The binder, a nanobody, covered a surface on a DUF4276 family protein from Thiodictyon made up of a helical face and the loops beside it. The helix offered nonpolar side chains flanked by charged ones, while the loops added proline, threonine and histidine. All structures, and every gain, loss or lack of change described here, were computed rather than measured.

Target sequence: MSRQVRAVVLCEDRAHWHFARAFLVACGWNERQLASGIAPTAKGAAEQWVRDTFPGELRTYRRKASERICLIVIIDGDRQGVETRIKALEAANQRQPTEHVAIFVPCRNIETWVGYLSGLPVDETTAYNQLKKGHSRAKPAVVLADHCTQHRPLADAPPSLIAACTEWALRLADLR

Starting nanobody, numbered sequentially along the chain: EVQLVESGGGLVQAGGSLRLSCVASGIDIDDRVIAWYRQPPGNERDWVATIAGGYTRLADSVKGRFTVSRDNAKNTLYLQMNSLEPEDTATYYCWDRSSSIWGQGTLVTVSS

This is the structural model for those sequences.
Amino acid sequence: MSRQVRAVVLCEDRAHWHFARAFLVACGWNERQLASGIAPTAKGAAEQWVRDTFPGELRTYRRKASERICLIVIIDGDRQGVETRIKALEAANQRQPTEHVAIFVPCRNIETWVGYLSGLPVDETTAYNQLKKGHSRAKPAVVLADHCTQHRPLADAPPSLIAACTEWALRLADLR
Amino acid sequence: EVQLVESGGGLVQAGGSLRLSCVASGIDIDDRVIAWYRQPPGNERDWVATIAGGYTRLADSVKGRFTVSRDNAKNTLYLQMNSLEPEDTATYYCWDRSSSIWGQGTLVTVSS
Repeated sequence: MSRQVRAVVLCEDRAHWHFARAFLVACGWNERQLASGIAPTAKGAAEQWVRDTFPGELRTYRRKASERICLIVIIDGDRQGVETRIKALEAANQRQPTEHVAIFVPCRNIETWVGYLSGLPVDETTAYNQLKKGHSRAKPAVVLADHCTQHRPLADAPPSLIAACTEWALRLADLR
Repeated sequence: EVQLVESGGGLVQAGGSLRLSCVASGIDIDDRVIAWYRQPPGNERDWVATIAGGYTRLADSVKGRFTVSRDNAKNTLYLQMNSLEPEDTATYYCWDRSSSIWGQGTLVTVSS
């Protein structure tokens, strides 16, 4: 019997959601236990919506902490960078290190991760908007899940992607 | 039954080094999320570091000075503390997230 682990995935758009879902399923999670909180607005407002919504979702997580639940946030760094995004998310309400609350921040946007995991050379300053069309999120997410769960090194990977495996291991992996 | 036993604490001069040990029984440390915490005199417990398999994370206050490692054959975690400062004075604890079990702690005193 699979564990009764529920995950809420708070994110900017369906590209984030599809990547997260495929990643978690490849890690062995039950898709029926995953819920999305996708920003209802497109583009420039989506990041702000995630930031504004996070404190409330953290409080909800805490009220249900006796259950097997986690909160997962995906937010692009854009031009602000990883640390700035994390600090902004936590400005009103900070995570405790012991909580199953994971924050994933592609340094520029998630297309950097998709490119790297598809075998392309990437950097963390280019937007790679050309990778939004015709590129599946599922296969790169499965590749990442294999690396993170098998502790396989990500050779020459973007630092934000290496941090994603670390965040998974430290915040979520023990919920399997 | 899960047990965590810390050792290696002591008195050390500022700028010195210590290595703390956390010996686990009743679990395999390779399968667990284990954290180091410290409690300065008269203060709350502060998070120091977490290890899960091959992944580690350190608090900003100790980055570059502390490292975490393990010896799976001895089922033991280590906290290597370098460039110690008086502010590092605390009782250091291991904590296993899955069981919520704490060790008894080991005292580190850093004199100026």

## Variant 1

A52->S and R57->T in CDR2, with R97->P and S98->D in CDR3, made the modelled interaction much weaker than in the starting design. No reliable pose emerged. Binder R57 and R97 had formed salt bridges with target E167 and D174, respectively, which neither replacement could supply, though no single substitution could be blamed.

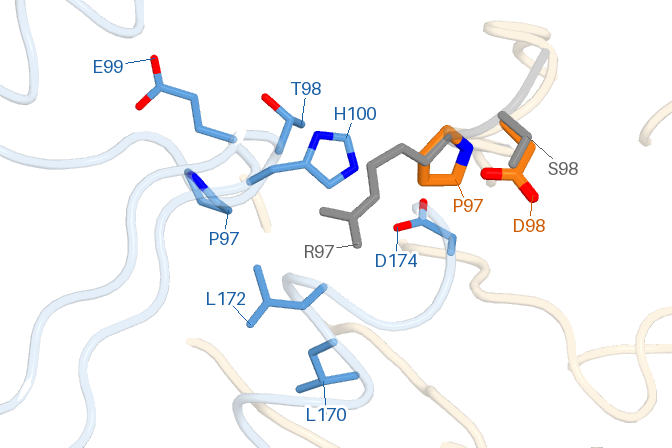
R97->P and S98->D overlaid on the earlier pose near target T98, H100 and D174, with old side chains gray, new ones orange and target residues blue. Dashes in these pictures mark polar contacts in a single prediction; the discussion ignores those that don't recur across predictions.

## Variant 2

With G53->S, R57->L, W95->N and R97->Y, the modelled interaction became far weaker and the placement uncertain. The same arginines were removed, along with the tryptophan that had rested against target T98.

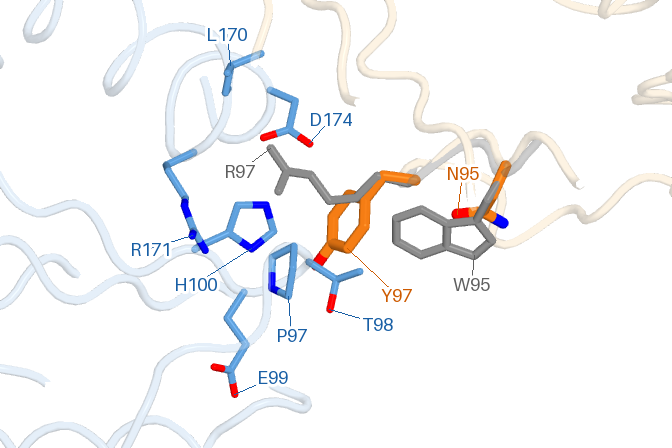
R97->Y and W95->N overlaid on the earlier pose near target T98, H100 and D174.

## Variant 3

R97->M alone weakened the modelled interaction sharply, leaving no dependable pose. Besides pairing with target D174, the arginine had hydrogen-bonded to the backbone of target T98 and L170. Methionine has similar reach but no charge or side-chain donors, suggesting that those polar contacts anchored this design.

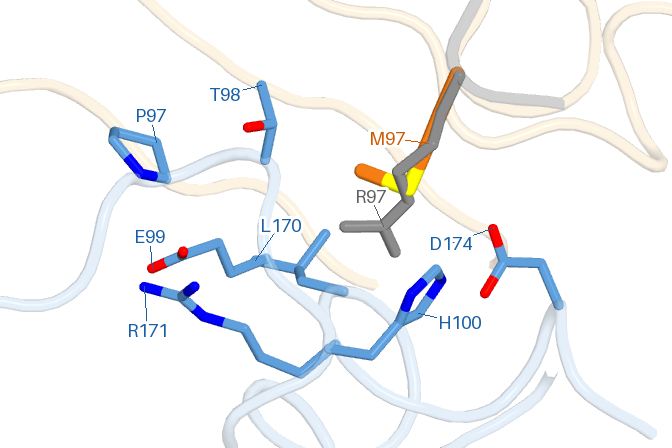
R97->M overlaid on the earlier pose near target T98, L170 and D174.

## Variant 4

V33->T in CDR1 strengthened the modelled interaction, and this variant became the current lead. Valine had packed against target D174, whereas threonine only grazed A169, L170 and D174. Binder framework residue Y37 gained contact with target T98. A hydroxyl may suit the acidic neighbourhood better than a methyl, but the contacts did not clearly explain the gain.

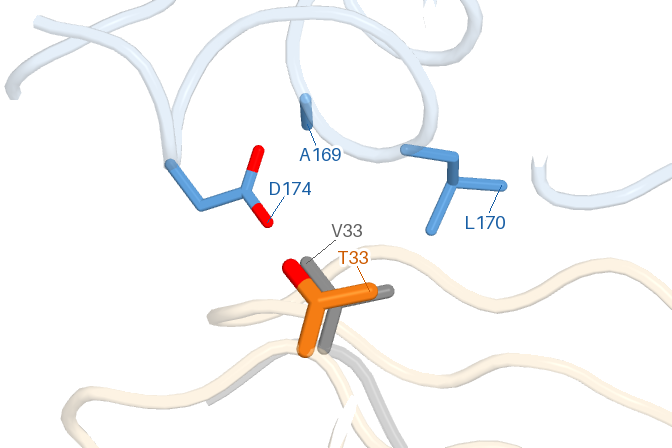
V33->T beside target A169, L170 and D174.

## Variant 5

R97->M, now made on the current lead, gave a much weaker modelled interaction. The pose was unresolved, so binder T33 apparently could not make up for the arginine's salt bridge and hydrogen bonds.

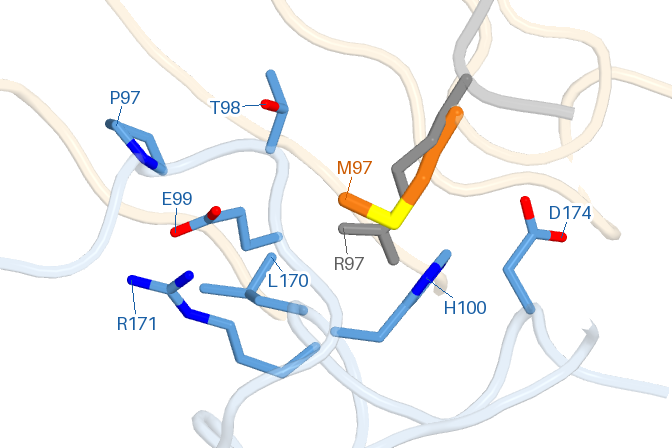
R97->M near target T98, H100 and D174.

## Variant 6

After R97->Y, the modelled interaction was far weaker, with no convincing placement. Tyrosine can pack and donate a hydrogen bond, but it could not replace the positive charge facing target D174.

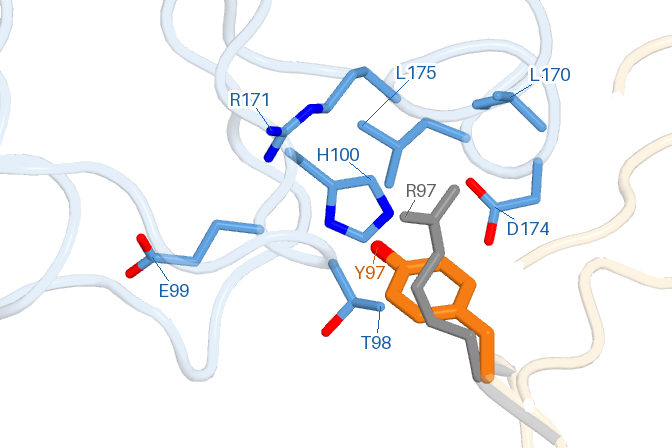
R97->Y overlaid on the earlier pose near target T98, H100 and D174.

## Variant 7

I51->V, Y55->L, R57->M and R97->W together weakened the modelled interaction greatly. No settled pose remained. The set removed the salt-bridging arginines and a tyrosine that had spread across target H151, C165, T166, A169 and L170, leaving several plausible causes.

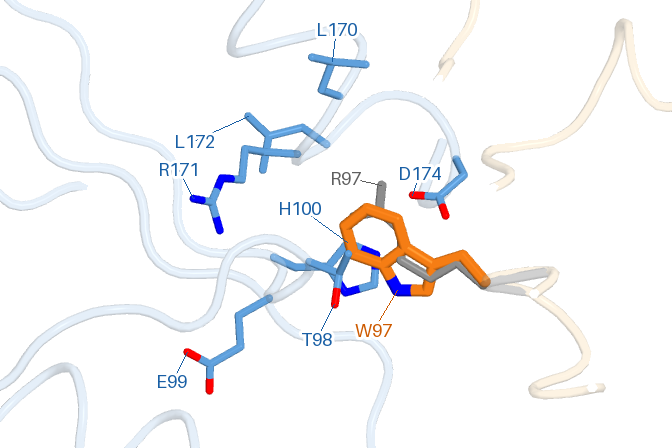
R97->W overlaid on the earlier pose near target T98, H100 and D174.

## Variant 8

Combining D28->T, T33->V, G54->E and R57->L left the modelled interaction much weaker and the pose in doubt. Binder D28 and G54 had made little or no contact. Undoing the threonine or losing the salt bridge to target E167 may have mattered, as might the new glutamate.

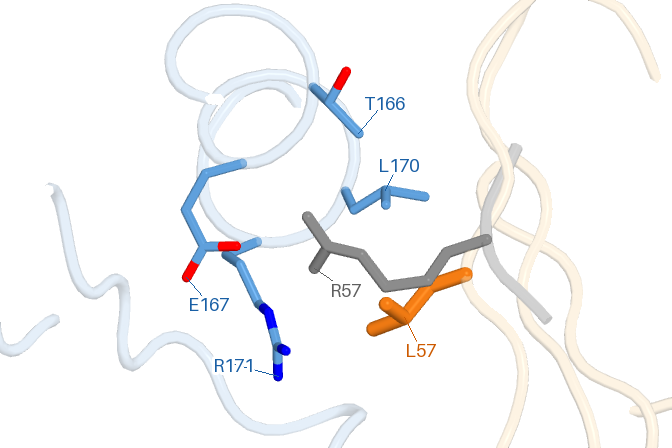
R57->L near target T166, E167, L170 and R171.

## Variant 9

T50->M in CDR2 made the modelled interaction stronger and was carried forward. Threonine had packed only on target L170, while methionine also reached T98. Its longer, flexible nonpolar chain probably filled space between the target's helix and loop.

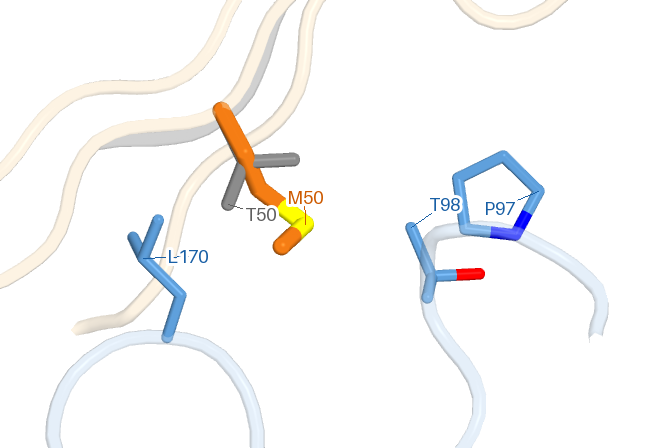
T50->M among target P97, T98 and L170.

## Variant 10

R57->E, R97->M, S98->R and S100->R produced a stronger modelled interaction, and all were kept in the current lead.

Binder R57 had paired with target E167 while lying near the like-charged R171. Glutamate reversed this, bridging to R171 while lying near E167. Binder M97 still packed on target T98 and H100 but lost the arginine's polar contacts. Next door, where serine had hardly touched the target, binder R98 took up the salt bridge to D174 and made backbone hydrogen bonds with it, despite the nearby positive R176. Binder R100 only brushed target A65, while binder T33 gained hydrogen bonds to the backbone of target A169 and L170.

Handing the D174 pairing to a neighbour may explain why methionine was now tolerated, although no substitution could be credited separately.

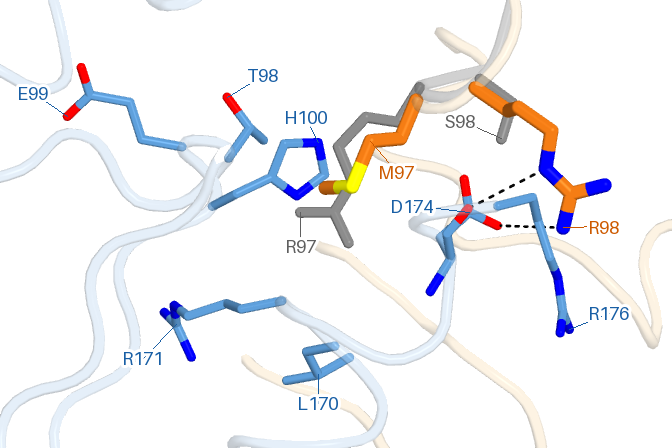
R97->M and S98->R near target T98, H100, D174 and R176.

## Variant 11

The modelled interaction became much weaker with T33->H, and no trustworthy pose was found. Threonine had sat close against the backbone of target A169 and L170. A bulkier ring probably could not fit there and keep those hydrogen bonds.

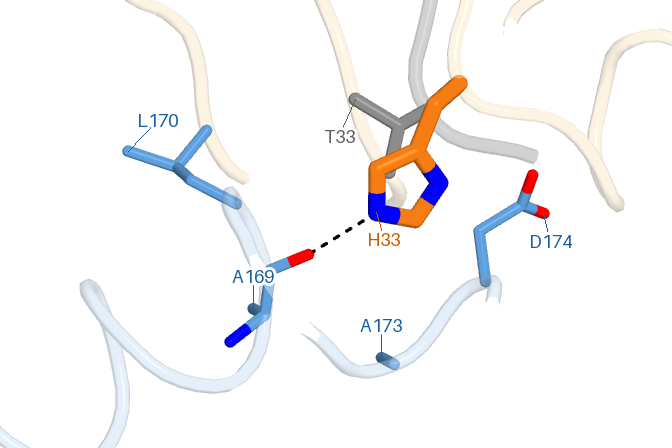
T33->H beside target A169, L170, A173 and D174.

## Variant 12

R98->E weakened the modelled interaction severely, and the binder had no clear placement. An acid now replaced the salt-bridge partner of target D174. Any attraction to target R176 was apparently too little to compensate.

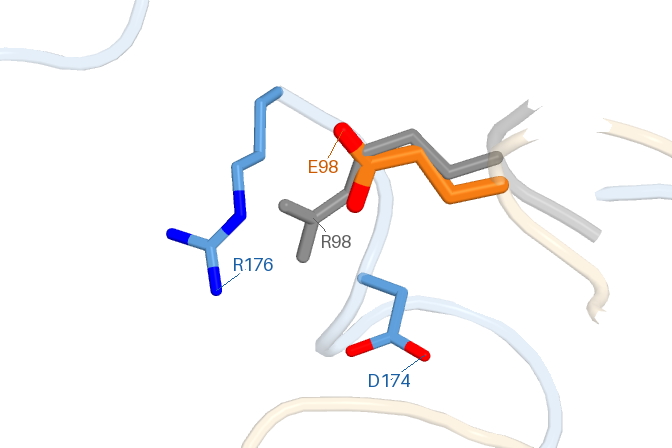
R98->E near target D174 and R176.

## Variant 13

R98->P led to a far weaker modelled interaction, without a credible pose. Proline offered target D174 neither a positive charge nor a backbone NH, and may also have distorted CDR3.

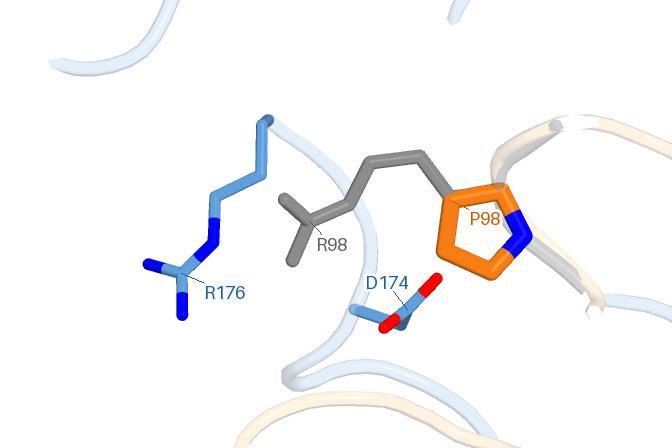
R98->P overlaid on the earlier pose near target D174 and R176.

## Variant 14

I51->S left the modelled interaction essentially unchanged and was not kept. Both side chains made only marginal contact with target L170, suggesting that this position contributed little.

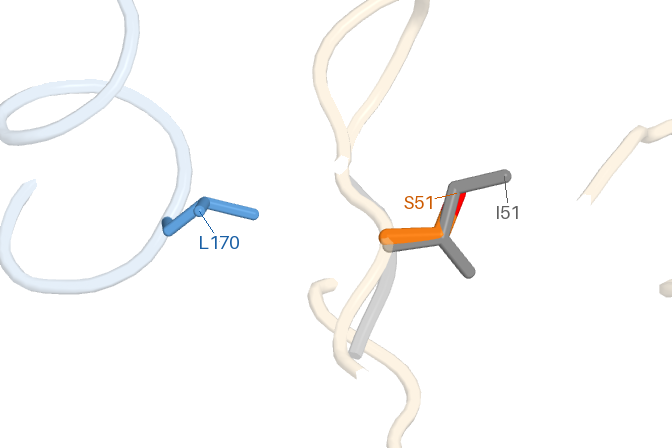
I51->S near target L170.

## Variant 15

With Y55->L alone, the modelled interaction was much weaker. Tyrosine had covered target C165, T166, A169 and L170, but leucine packed only on T166. Binder T33 also lost its hydrogen bonds to the backbone of target A169 and L170, so the broad ring may have helped seat other loops.

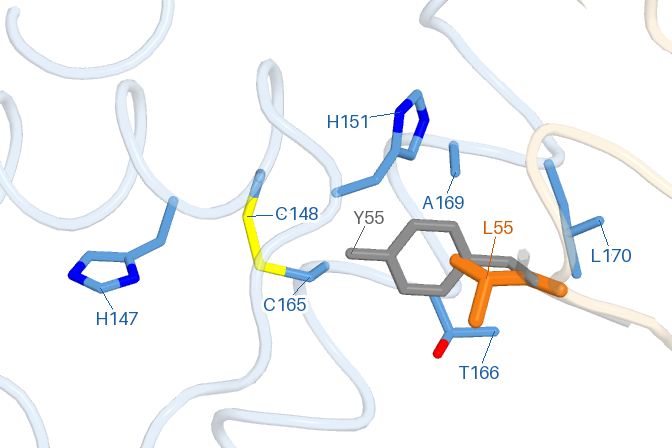
Y55->L near target H151, C165, T166, A169 and L170.

## Variant 16

T56->N made no appreciable difference to the modelled interaction, and the current lead stayed. Either residue merely skimmed target T166 and L170. Binder A52 lost its packing on target A169 and binder E57 moved clear of target E167, small changes that may have offset each other.

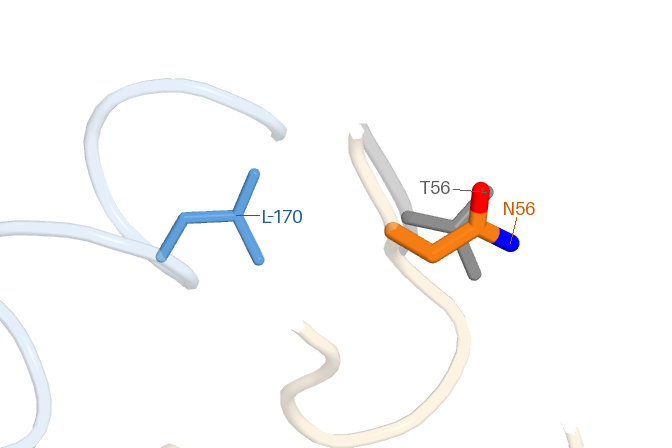
T56->N near target L170.

## Variant 17

G54->I strengthened the modelled interaction and was adopted. Glycine had made no consistent contact, whereas isoleucine packed against target H151 and P153, probably extending the interface by burying the faces of their rings. Binder R98 also no longer sat close to the like-charged target R176.

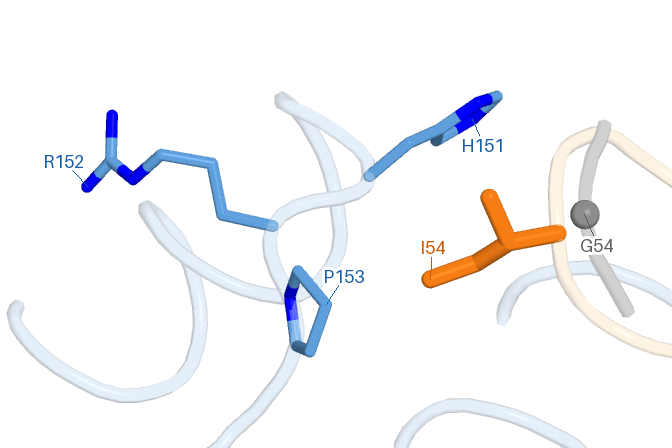
G54->I beside target H151, R152 and P153.

## Variant 18

Y55->K made the modelled interaction far weaker. Lysine still packed along the target helix and hydrogen-bonded to T166, but it lost tyrosine's contact with H151. Binder I54 lost H151 too, and binder T33 lost its hydrogen bond to target L170. As with leucine, a side chain lacking the flat ring seemed unable to support neighbouring contacts.

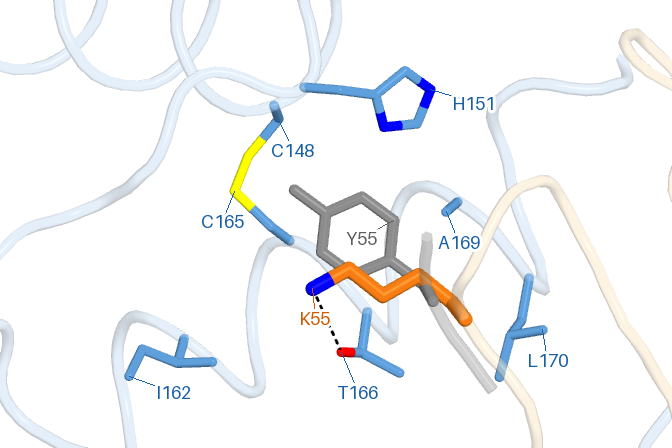
Y55->K near target H151, C165, T166, A169 and L170.

## The resulting design

Variant 17 was the best overall, carrying V33->T, T50->M, G54->I, R57->E, R97->M, S98->R and S100->R. Its modelled interaction was far stronger than that of the start, and its interface was confidently predicted.

Final sequence: EVQLVESGGGLVQAGGSLRLSCVASGIDIDDRTIAWYRQPPGNERDWVAMIAGIYTELADSVKGRFTVSRDNAKNTLYLQMNSLEPEDTATYYCWDMRSRIWGQGTLVTVSS

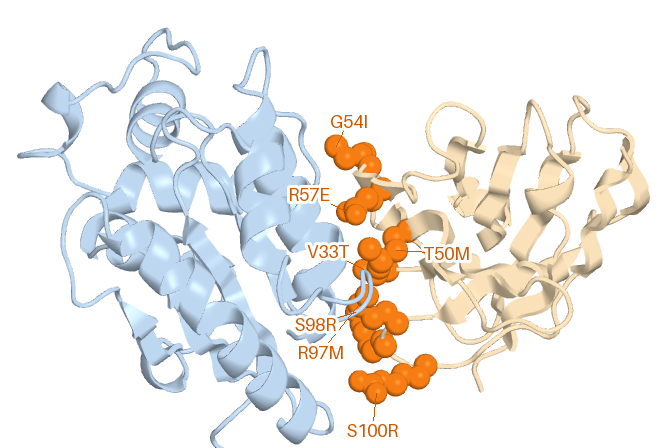
The whole final complex, with the target pale blue, the binder pale orange and side chains that differ from the start as orange spheres.

## What the predictions favored

The predictions favored a CDR3 arginine paired with target D174, at binder position 97 or, in the later designs, 98. Every variant lacking both fared much worse. On the helix, they favored a small hydroxyl side chain at binder 33, hydrogen-bonding to the backbone of target A169 and L170, and tyrosine at 55, covering H151, C165, T166 and A169. Binder 57 formed a salt bridge as either arginine or glutamate, but was never tested alone.

Nonpolar reach was favored at binder 50, where methionine spanned target P97, T98 and L170, and at 54, where isoleucine met H151 and P153. Binder Y37, W47, W95 and M97 completed the cover over the target loop from P97 to H100, while binder 51 and 56 tolerated the polar replacements tried. The models argued against a bulky ring at binder 33, an acid or proline at 98, and leucine or lysine at 55.